Designing a helical minibinder against an SMI1/KNR4 family protein

The site on this SMI1/KNR4 family protein from Enterobacterales poses a problem of mixed chemistry. Exposed leucine, isoleucine and aromatic side chains lie beside acidic loops and an arginine-rich helix, so a binder has to cover greasy surface while accommodating charges of both signs. All structures and binding effects described here are computed, and none is measured.

The target sequence is MSNIKFFSDPNIKIKHSLNGLSEQTINSLLPYSFPGKGFFVDFYIAYNGGYLEGGAFYYRDVFYNIHDGDYNLMEVEGFNFIPQNIDDSSSHILSLIDVWRRRKKYSEEIKKFCLSHFPFAADAGDNDYWIDIKSGCVKYIRWENDGNPNNAVMISPSFYDFCVNLKAERK

The starting binder, 64 residues long, is MLSKKFKKFIIFMLMRKITKIVERHRRRRGRSSSSSGPDDIVFIKVFKRVSYYLSAIIKLLRSL

Modelled complex:
């Protein structure tokens, strides 16, 4: 268990991670039984959030056909923190909880989307990667557009598949 | 319980995030012909995000 490998690319490095969380703390903040949650929990026990040194890249065509006019290359800046103590407001800055609460206020459509999704990661442009609580799949929403959740971009079938396909460098 | 070093790093990342939000907004408006309409909902969202991150920076600076 302590030797779990979260990334396939050996050049992926997480920096500025907070102390790892207990499974009990993670489950109290995310009381859902989504597919693949075990790997997500193991990840946050080892790394409570953090930033990918130099950023990271993700190619959607590993899992999905990319239509003409759609983008394949995605950028990932890091994983959102989960606060250990919800009463310490300074620990919420850039946290999963903070992002979730702020995005819910964008529209009724986004508020409904947030009932079944939570934001676990981001790119450098302040856009979010989400886990779908029902399927465990990873989706992405770019706020520069209208932020329509019906146009959320499919990224990977699971948090595991997302992590093991991150690349430290572009092709 | 965040360290001073970690708070300074988060301030740096927040400044970078503000820059990226503003740069991407400017590129979007400069590429597409802007509608001649009044205030843009996209602009309001950009302003709200930047204002939040500036407030977060100030909060972190006061806690150093």
């Amino acid at each position: 268990m302590s030797n779990i490998k979260f990334f396939s690319d050996p050049n992926i490095k997480i920096k500025h991670s907070l102390n790892g969380l207990s499974e009990q703390t993670i489950n109290s903040l995310l009381p859902y039984s989504f597919p693949g949650k075990g790997f997500f929990v193991d990840f946050y026990i080892a790394y409570n959030g953090g930033y990918l040194e130099g950023g990271a890249f993700y190619y959607r065509d590993v899992f999905y056909n990319i239509h003409d006019g759609d983008y394949n290359l995605m950028e990932v800046e890091g994983f959102n923190f989960i606060p250990q103590n919800i009463d310490d407001s300074s620990s919420h800055i850039l946290s999963l909880i903070d992002v979730w609460r702020r995005r819910k206020k964008y529209s009724e459509e986004i508020k409904k989307f947030c009932l079944s999704h939570f934001p676990f990661a981001a790119d450098a442009g302040d856009n979010d990667y989400w886990i779908d609580i029902k399927s465990g799949c990873v989706k992405y929403i770019r706020w520069e557009n209208d932020g329509n959740p019906n146009n959320a971009v499919m990224i990977s079938p699971s948090f595991y598949d997302f992590c093991v396909n991150l690349k430290a460098e572009r092709k | 319980m965040l360290s001073k070093k970690f708070k300074k790093f988060i301030i740096f990342m927040l400044m970078r995030k503000i820059t990226k939000i503003v740069e991407r907004h400017r590129r979007r408006r400069g590429r597409s012909s802007s509608s001649s309409g009044p205030d843009d909902i996209v602009f309001i969202k950009v302003f709200k995000r930047v204002s939040y991150y500036l407030s977060a920076i100030i909060k972190l600076l006061r806690s150093l």

The binder presents two helices. The first runs from the target's H16, L18 and F81, past Y51 and E77, to D123 and E144. The second faces the target's I93, D98, R102, Y106 and D126. Each round makes one substitution in the template, the best design so far, and is judged against it.

What happens to binding with R24N, in the binder's first helix? It likely goes up. The arginine forms salt bridges with the target's D123 and E144 and lies against G125. Asparagine gives up the bridges but hydrogen-bonds to E144 and still packs against it. Elsewhere, the binder's I10 reaches the target's Y51 and its K20 reaches G125, while its Y52 stops packing against D98. A short, neutral amide may sit more easily here than a long, flexible cation. This variant becomes the template.

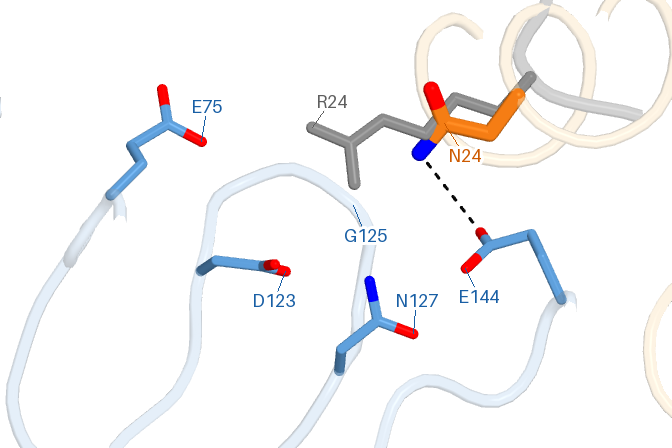
R24N near the target's D123, G125 and E144, with the old side chain in gray, the new one in orange and target residues in blue. Throughout, dashed lines are the polar contacts of just the one model drawn; a bond that most other predictions lack is treated as absent in the text.

Does R49Q, in the second helix, reduce binding? Yes, it is predicted to. The binder's R49 forms a salt bridge with the target's D126 but also sits close to the positive R103. Glutamine removes that like-charge pairing and keeps only a hydrogen bond to D126. What arginine offers apparently outweighs the repulsion, and it stays.

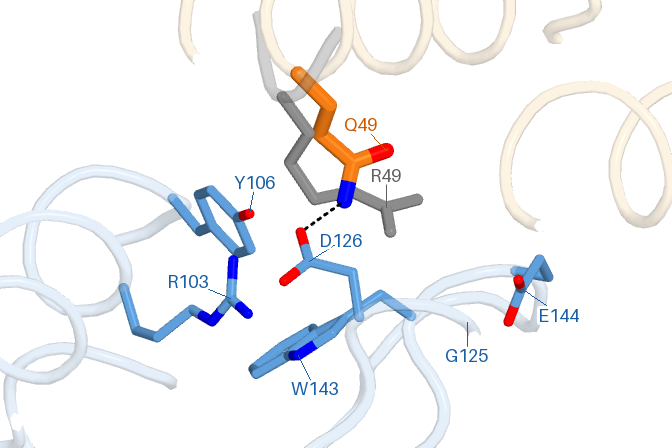
R49Q beside the target's R103 and D126.

How would L14P, in the first helix, change engagement with the target? It is predicted to weaken it greatly. Leucine rests against the target's L94, whereas the proline variant cannot be placed on the target with confidence. Proline lacks a backbone amide hydrogen, so it probably distorts the helix as well as removing a hydrophobic contact. Leucine is kept.

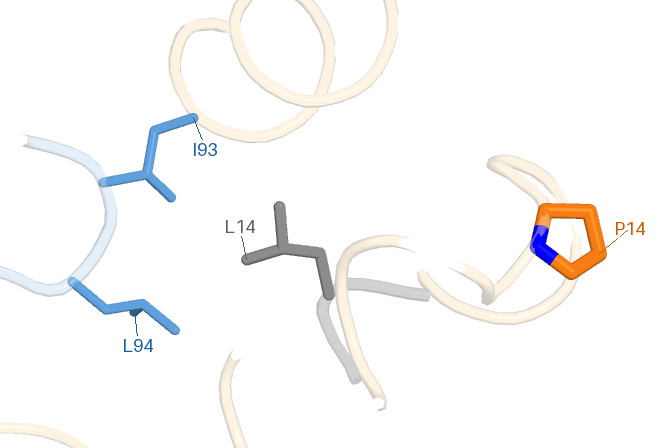
L14P near the target's I93 and L94, with the variant overlaid on the template's pose.

Is R16F, also in the first helix, likely to strengthen binding? No, it probably weakens it severely. The binder's R16, salt-bridged to the target's E77 in the starting design, only grazes it in the template. With phenylalanine, no reliable binding mode emerges. A nonpolar ring is a poor neighbor for a carboxylate, but so faint a contact hardly explains so large a loss. Arginine remains.

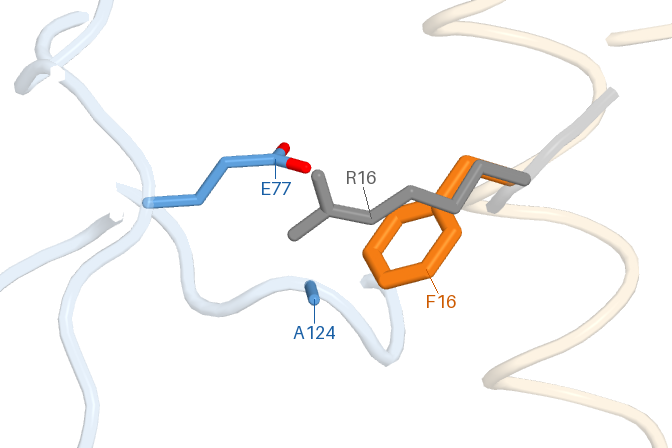
R16F near the target's E77 and A124, with the variant superimposed on the template's pose.

Does F9L, early in the first helix, weaken binding? Yes, by prediction it does. The binder's F9 packs against the target's H16 and Y51, and leucine reaches only H16. The binder's F6 also loses the target's L18, and its L14 and K17 lose L94. The substitution may subtly reseat the helix, and it is not adopted.

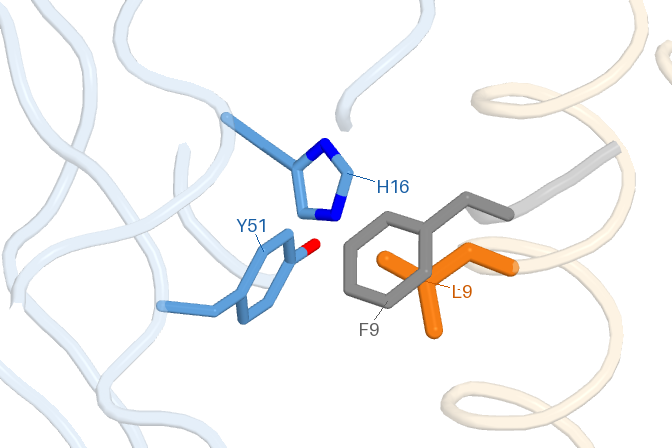
F9L beside the target's H16 and Y51.

Is R28I, at the far end of the first helix, deleterious to binding? No, it is predicted to be neutral. Arginine hydrogen-bonds to the backbone of the target's E144, and isoleucine simply packs against that residue. The hydrogen bond seems dispensable, perhaps because water can replace it. With nothing gained, the template stands.

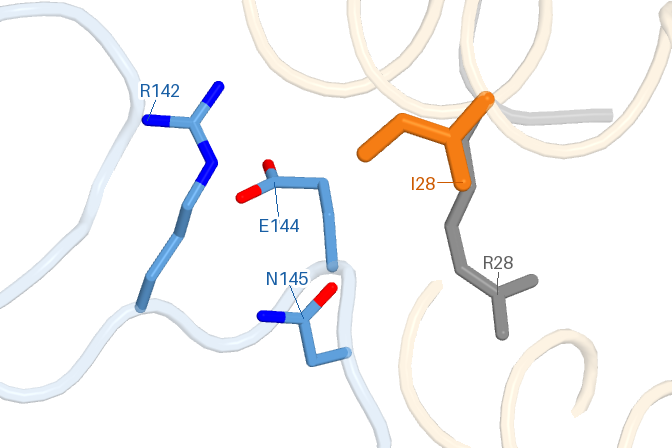
R28I near the target's R142, E144 and N145.

What happens to binding in the R49K variant? It likely goes down. Lysine keeps the salt bridge to the target's D126, adds packing and a backbone hydrogen bond there, and remains near R103. The binder's Y52 gains a hydrogen bond to R102, but packing is lost between its Y53 and R102, its K45 and Y106, and its L14 and L94. Since both glutamine and lysine fall short, arginine's reach and flat guanidinium group may matter beyond its charge. R49 is retained.

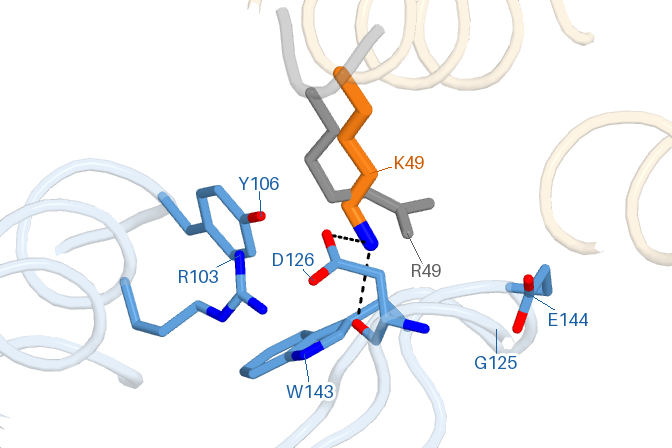
R49K among the target's R103, Y106 and D126.

Does Y53E, in the second helix, reduce binding? Yes, the predicted drop is large. The binder's Y53 packs against and hydrogen-bonds to both R102 and D126 of the target. The glutamate variant has no trustworthy modelled position. Although its charge could suit R102, it removes the ring and would put one acid beside another at D126, either of which might cause the loss. Tyrosine stays.

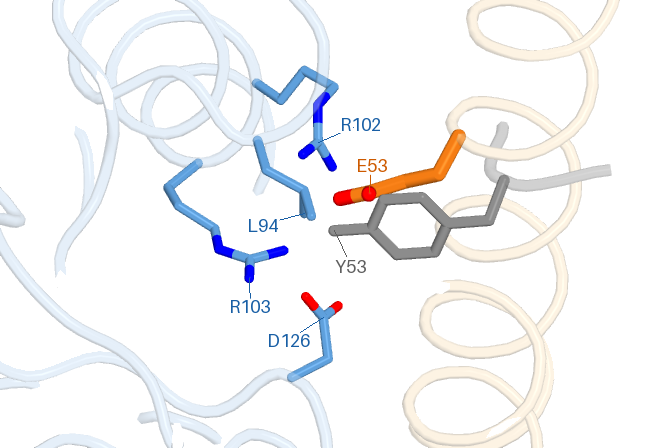
Y53E near the target's R102, R103 and D126, with the variant laid over the template's pose.

How would I10L, in the first helix, change engagement? It is expected to leave it about the same. Isoleucine packs against the target's Y51 and F81, while leucine only brushes those rings and L94. Close packing from this position seems not to be essential, at least while the side chain remains hydrophobic. The template is unchanged.

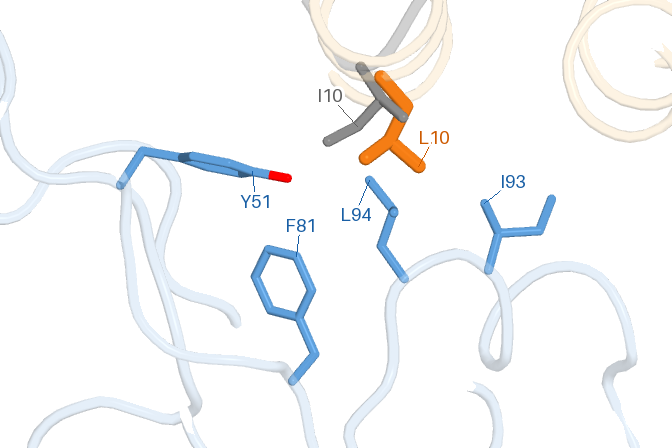
I10L among the target's Y51, F81 and L94.

Is F9V likely to strengthen binding? No, it is probably neutral. Valine keeps the contact with the target's H16 and loses Y51, as does the neighboring I10 of the binder. Leucine loses Y51 too and fares worse, so that contact alone cannot explain the outcomes at this position. Phenylalanine is kept.

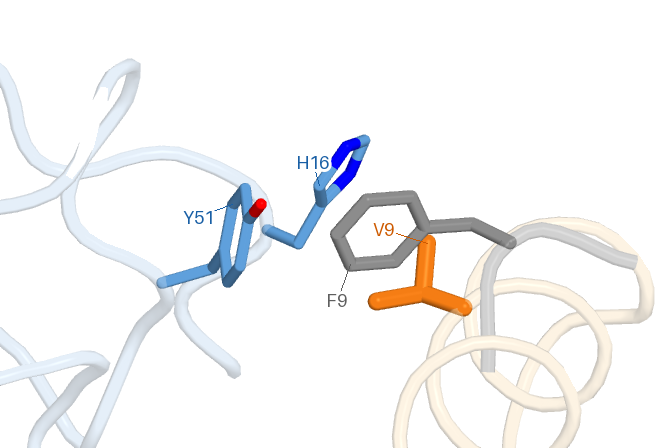
F9V next to the target's H16 and Y51.

Does Y53H weaken binding? No, predicted binding looks unaffected. Histidine still packs against and hydrogen-bonds to the target's D126 but loses R102. The binder's R49 gains a hydrogen bond to the backbone of G125, while its F6 and L14 come away from L18 and L94. Set beside glutamate, this suggests that a ring able to donate a hydrogen bond to D126 matters more than touching R102. The template keeps tyrosine.

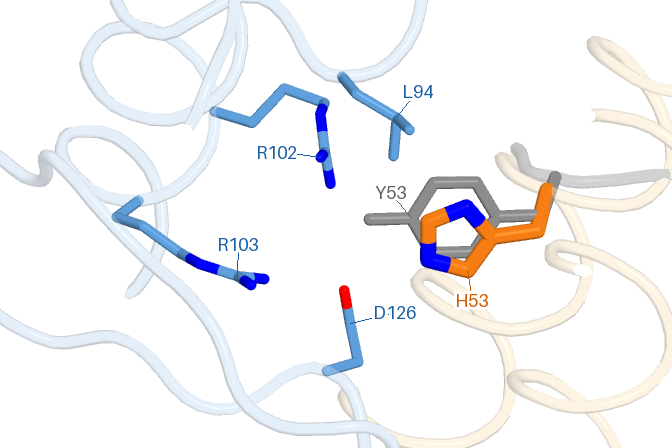
Y53H near the target's R102 and D126.

Is F9M deleterious to binding? Yes, it is predicted to be. Methionine preserves packing with both H16 and Y51 of the target, and the binder's R49 gains contacts with G125 and D126. However, the binder's F6 loses L18 and F81, and its L14 loses L94. Methionine and leucine may both disturb neighboring packing in a way valine does not, though Y53H tolerates some of the same losses, so the contacts are an incomplete explanation. F9 remains.

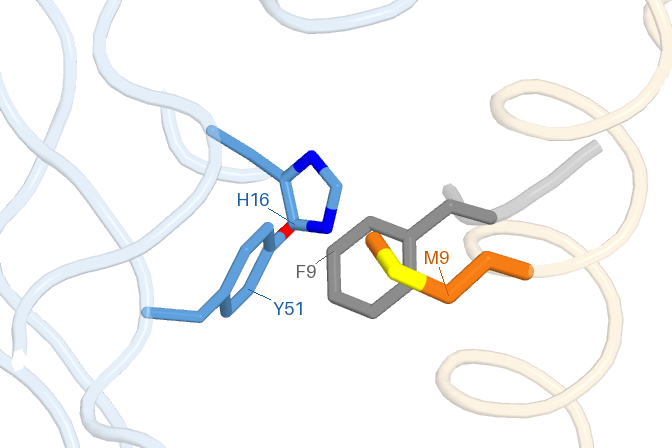
F9M against the target's H16 and Y51.

What happens to binding with M1H, in the binder's opening loop? It likely stays put. Methionine has no persistent contact with the target, and histidine only skims D88. A chain end is probably too mobile to profit from such a touch, and the substitution is not carried forward.

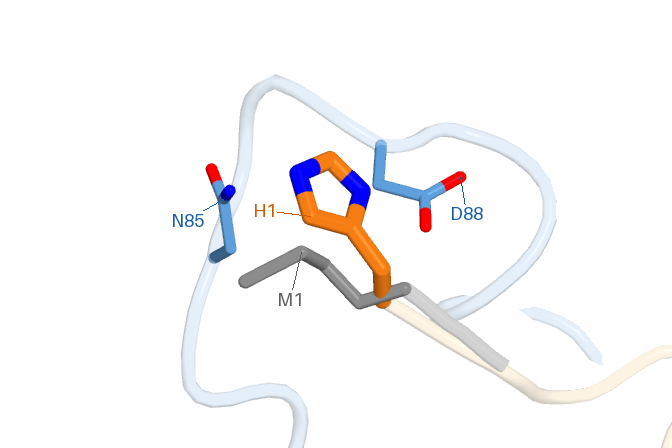
M1H near the target's N85 and D88.

Does R28Y reduce binding? No, binding is predicted to hold. Tyrosine trades the hydrogen bond to the backbone of the target's E144 for one to R142 and packs against both residues, while the binder's I10 loses Y51. With arginine, isoleucine and tyrosine all comparable, this position appears permissive. Arginine stays.

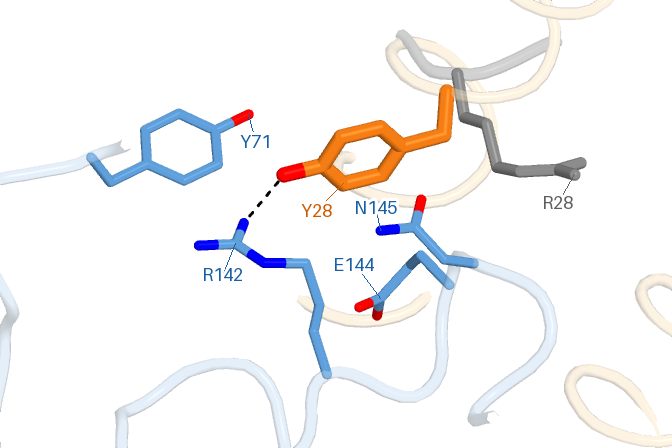
R28Y beside the target's R142 and E144.

How would L2Q, in the opening loop, change engagement? It leaves modelled engagement essentially unchanged. Leucine lightly touches the target's L18, S90 and S91, and glutamine brushes only the serines. Little hydrophobic surface seems to be buried here, so a polar side chain costs little. The template is retained.

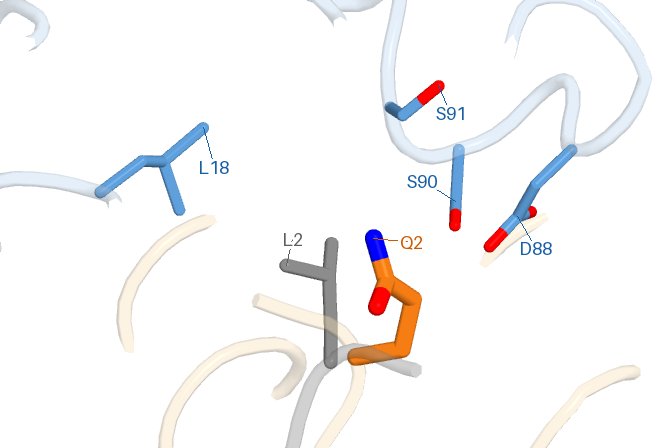
L2Q near the target's L18, S90 and S91.

Is A56K, in the second helix, likely to strengthen binding? No, it is probably neutral. Alanine packs against the target's I93, whereas lysine reaches S91, packing and hydrogen-bonding there. The binder's L2 gains H92, but its F6 loses L18 and F81 and its L14 loses L94. The gains and losses may cancel, and alanine is kept.

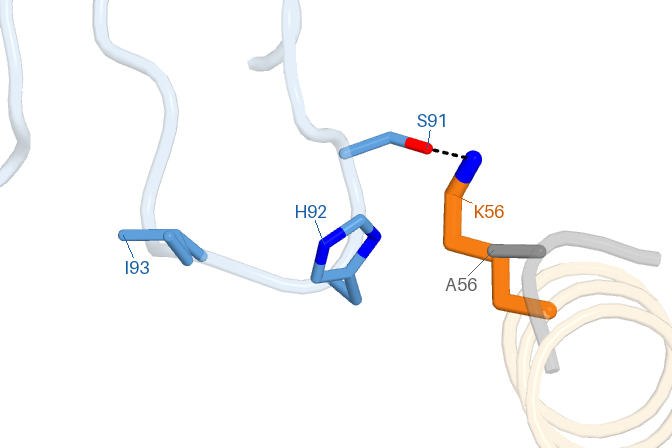
A56K beside the target's S91, H92 and I93.

Does K45L, in the second helix, weaken binding? No, it is predicted to strengthen it. Lysine packs against the target's Y106 and hydrogen-bonds to the backbone of D146. Leucine drops the hydrogen bond and keeps Y106, and the binder's R49 now packs against W143. A compact hydrophobic side chain plausibly suits this aromatic patch better than a charged one. This variant becomes the template.

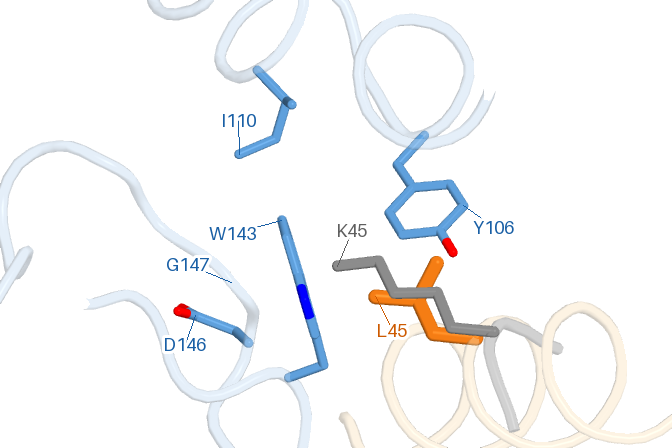
K45L near the target's Y106, W143 and D146.

Is K20A, in the first helix, deleterious to binding? No, the computed effect is neutral. Lysine packs against the target's A124, and alanine only grazes A124 and G125. The binder's K17 exchanges packing on D126 for a salt bridge, and its Y52 regains packing with D98. These shifts may offset a modest loss, and the template stands.

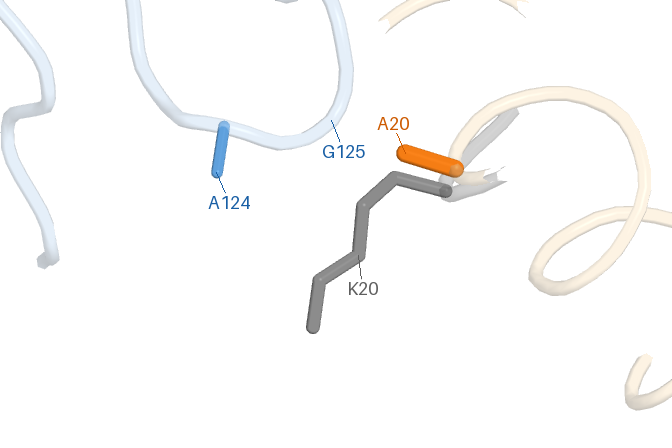
K20A beside the target's A124 and G125.

The best design overall is R24N/K45L, which has a confidently modelled interface and is predicted to bind far better than the starting design.

Its sequence is MLSKKFKKFIIFMLMRKITKIVENHRRRRGRSSSSSGPDDIVFILVFKRVSYYLSAIIKLLRSL

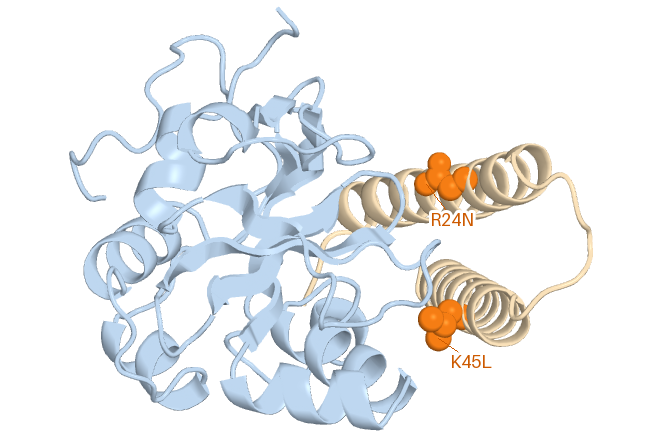
The whole final complex, with the target in pale blue, the binder in pale orange and the side chains changed by R24N/K45L as orange spheres.

For this target, the predictions favor an unbroken first helix with a hydrophobic face: the binder's F6, F9 and M13 cover the target's H16, L18, Y51 and F81, and its L14 meets I93 and L94. Farther along, they favor R16 and K17 facing the target's E77, and the short, neutral N24 against E144. On the second helix, they favor leucine at 45 against the target's Y106, arginine at 49 pairing with D126, and a hydrogen-bonding ring, tyrosine or histidine, at 53. The binder's Y52 and L60 add contacts with D98, R102 and I93, though neither is varied, nor are F6, M13 and K17.

Binder positions 1, 2, 10, 20, 28 and 56 tolerate the substitutions tried without predicted gain. The predictions argue most strongly against proline at 14, phenylalanine at 16 and glutamate at 53, and also against leucine or methionine at 9 and glutamine or lysine at 49. Both predicted gains replace a long cation and give up a salt bridge or hydrogen bond, so a polar contact here is best judged by how well its whole side chain fits.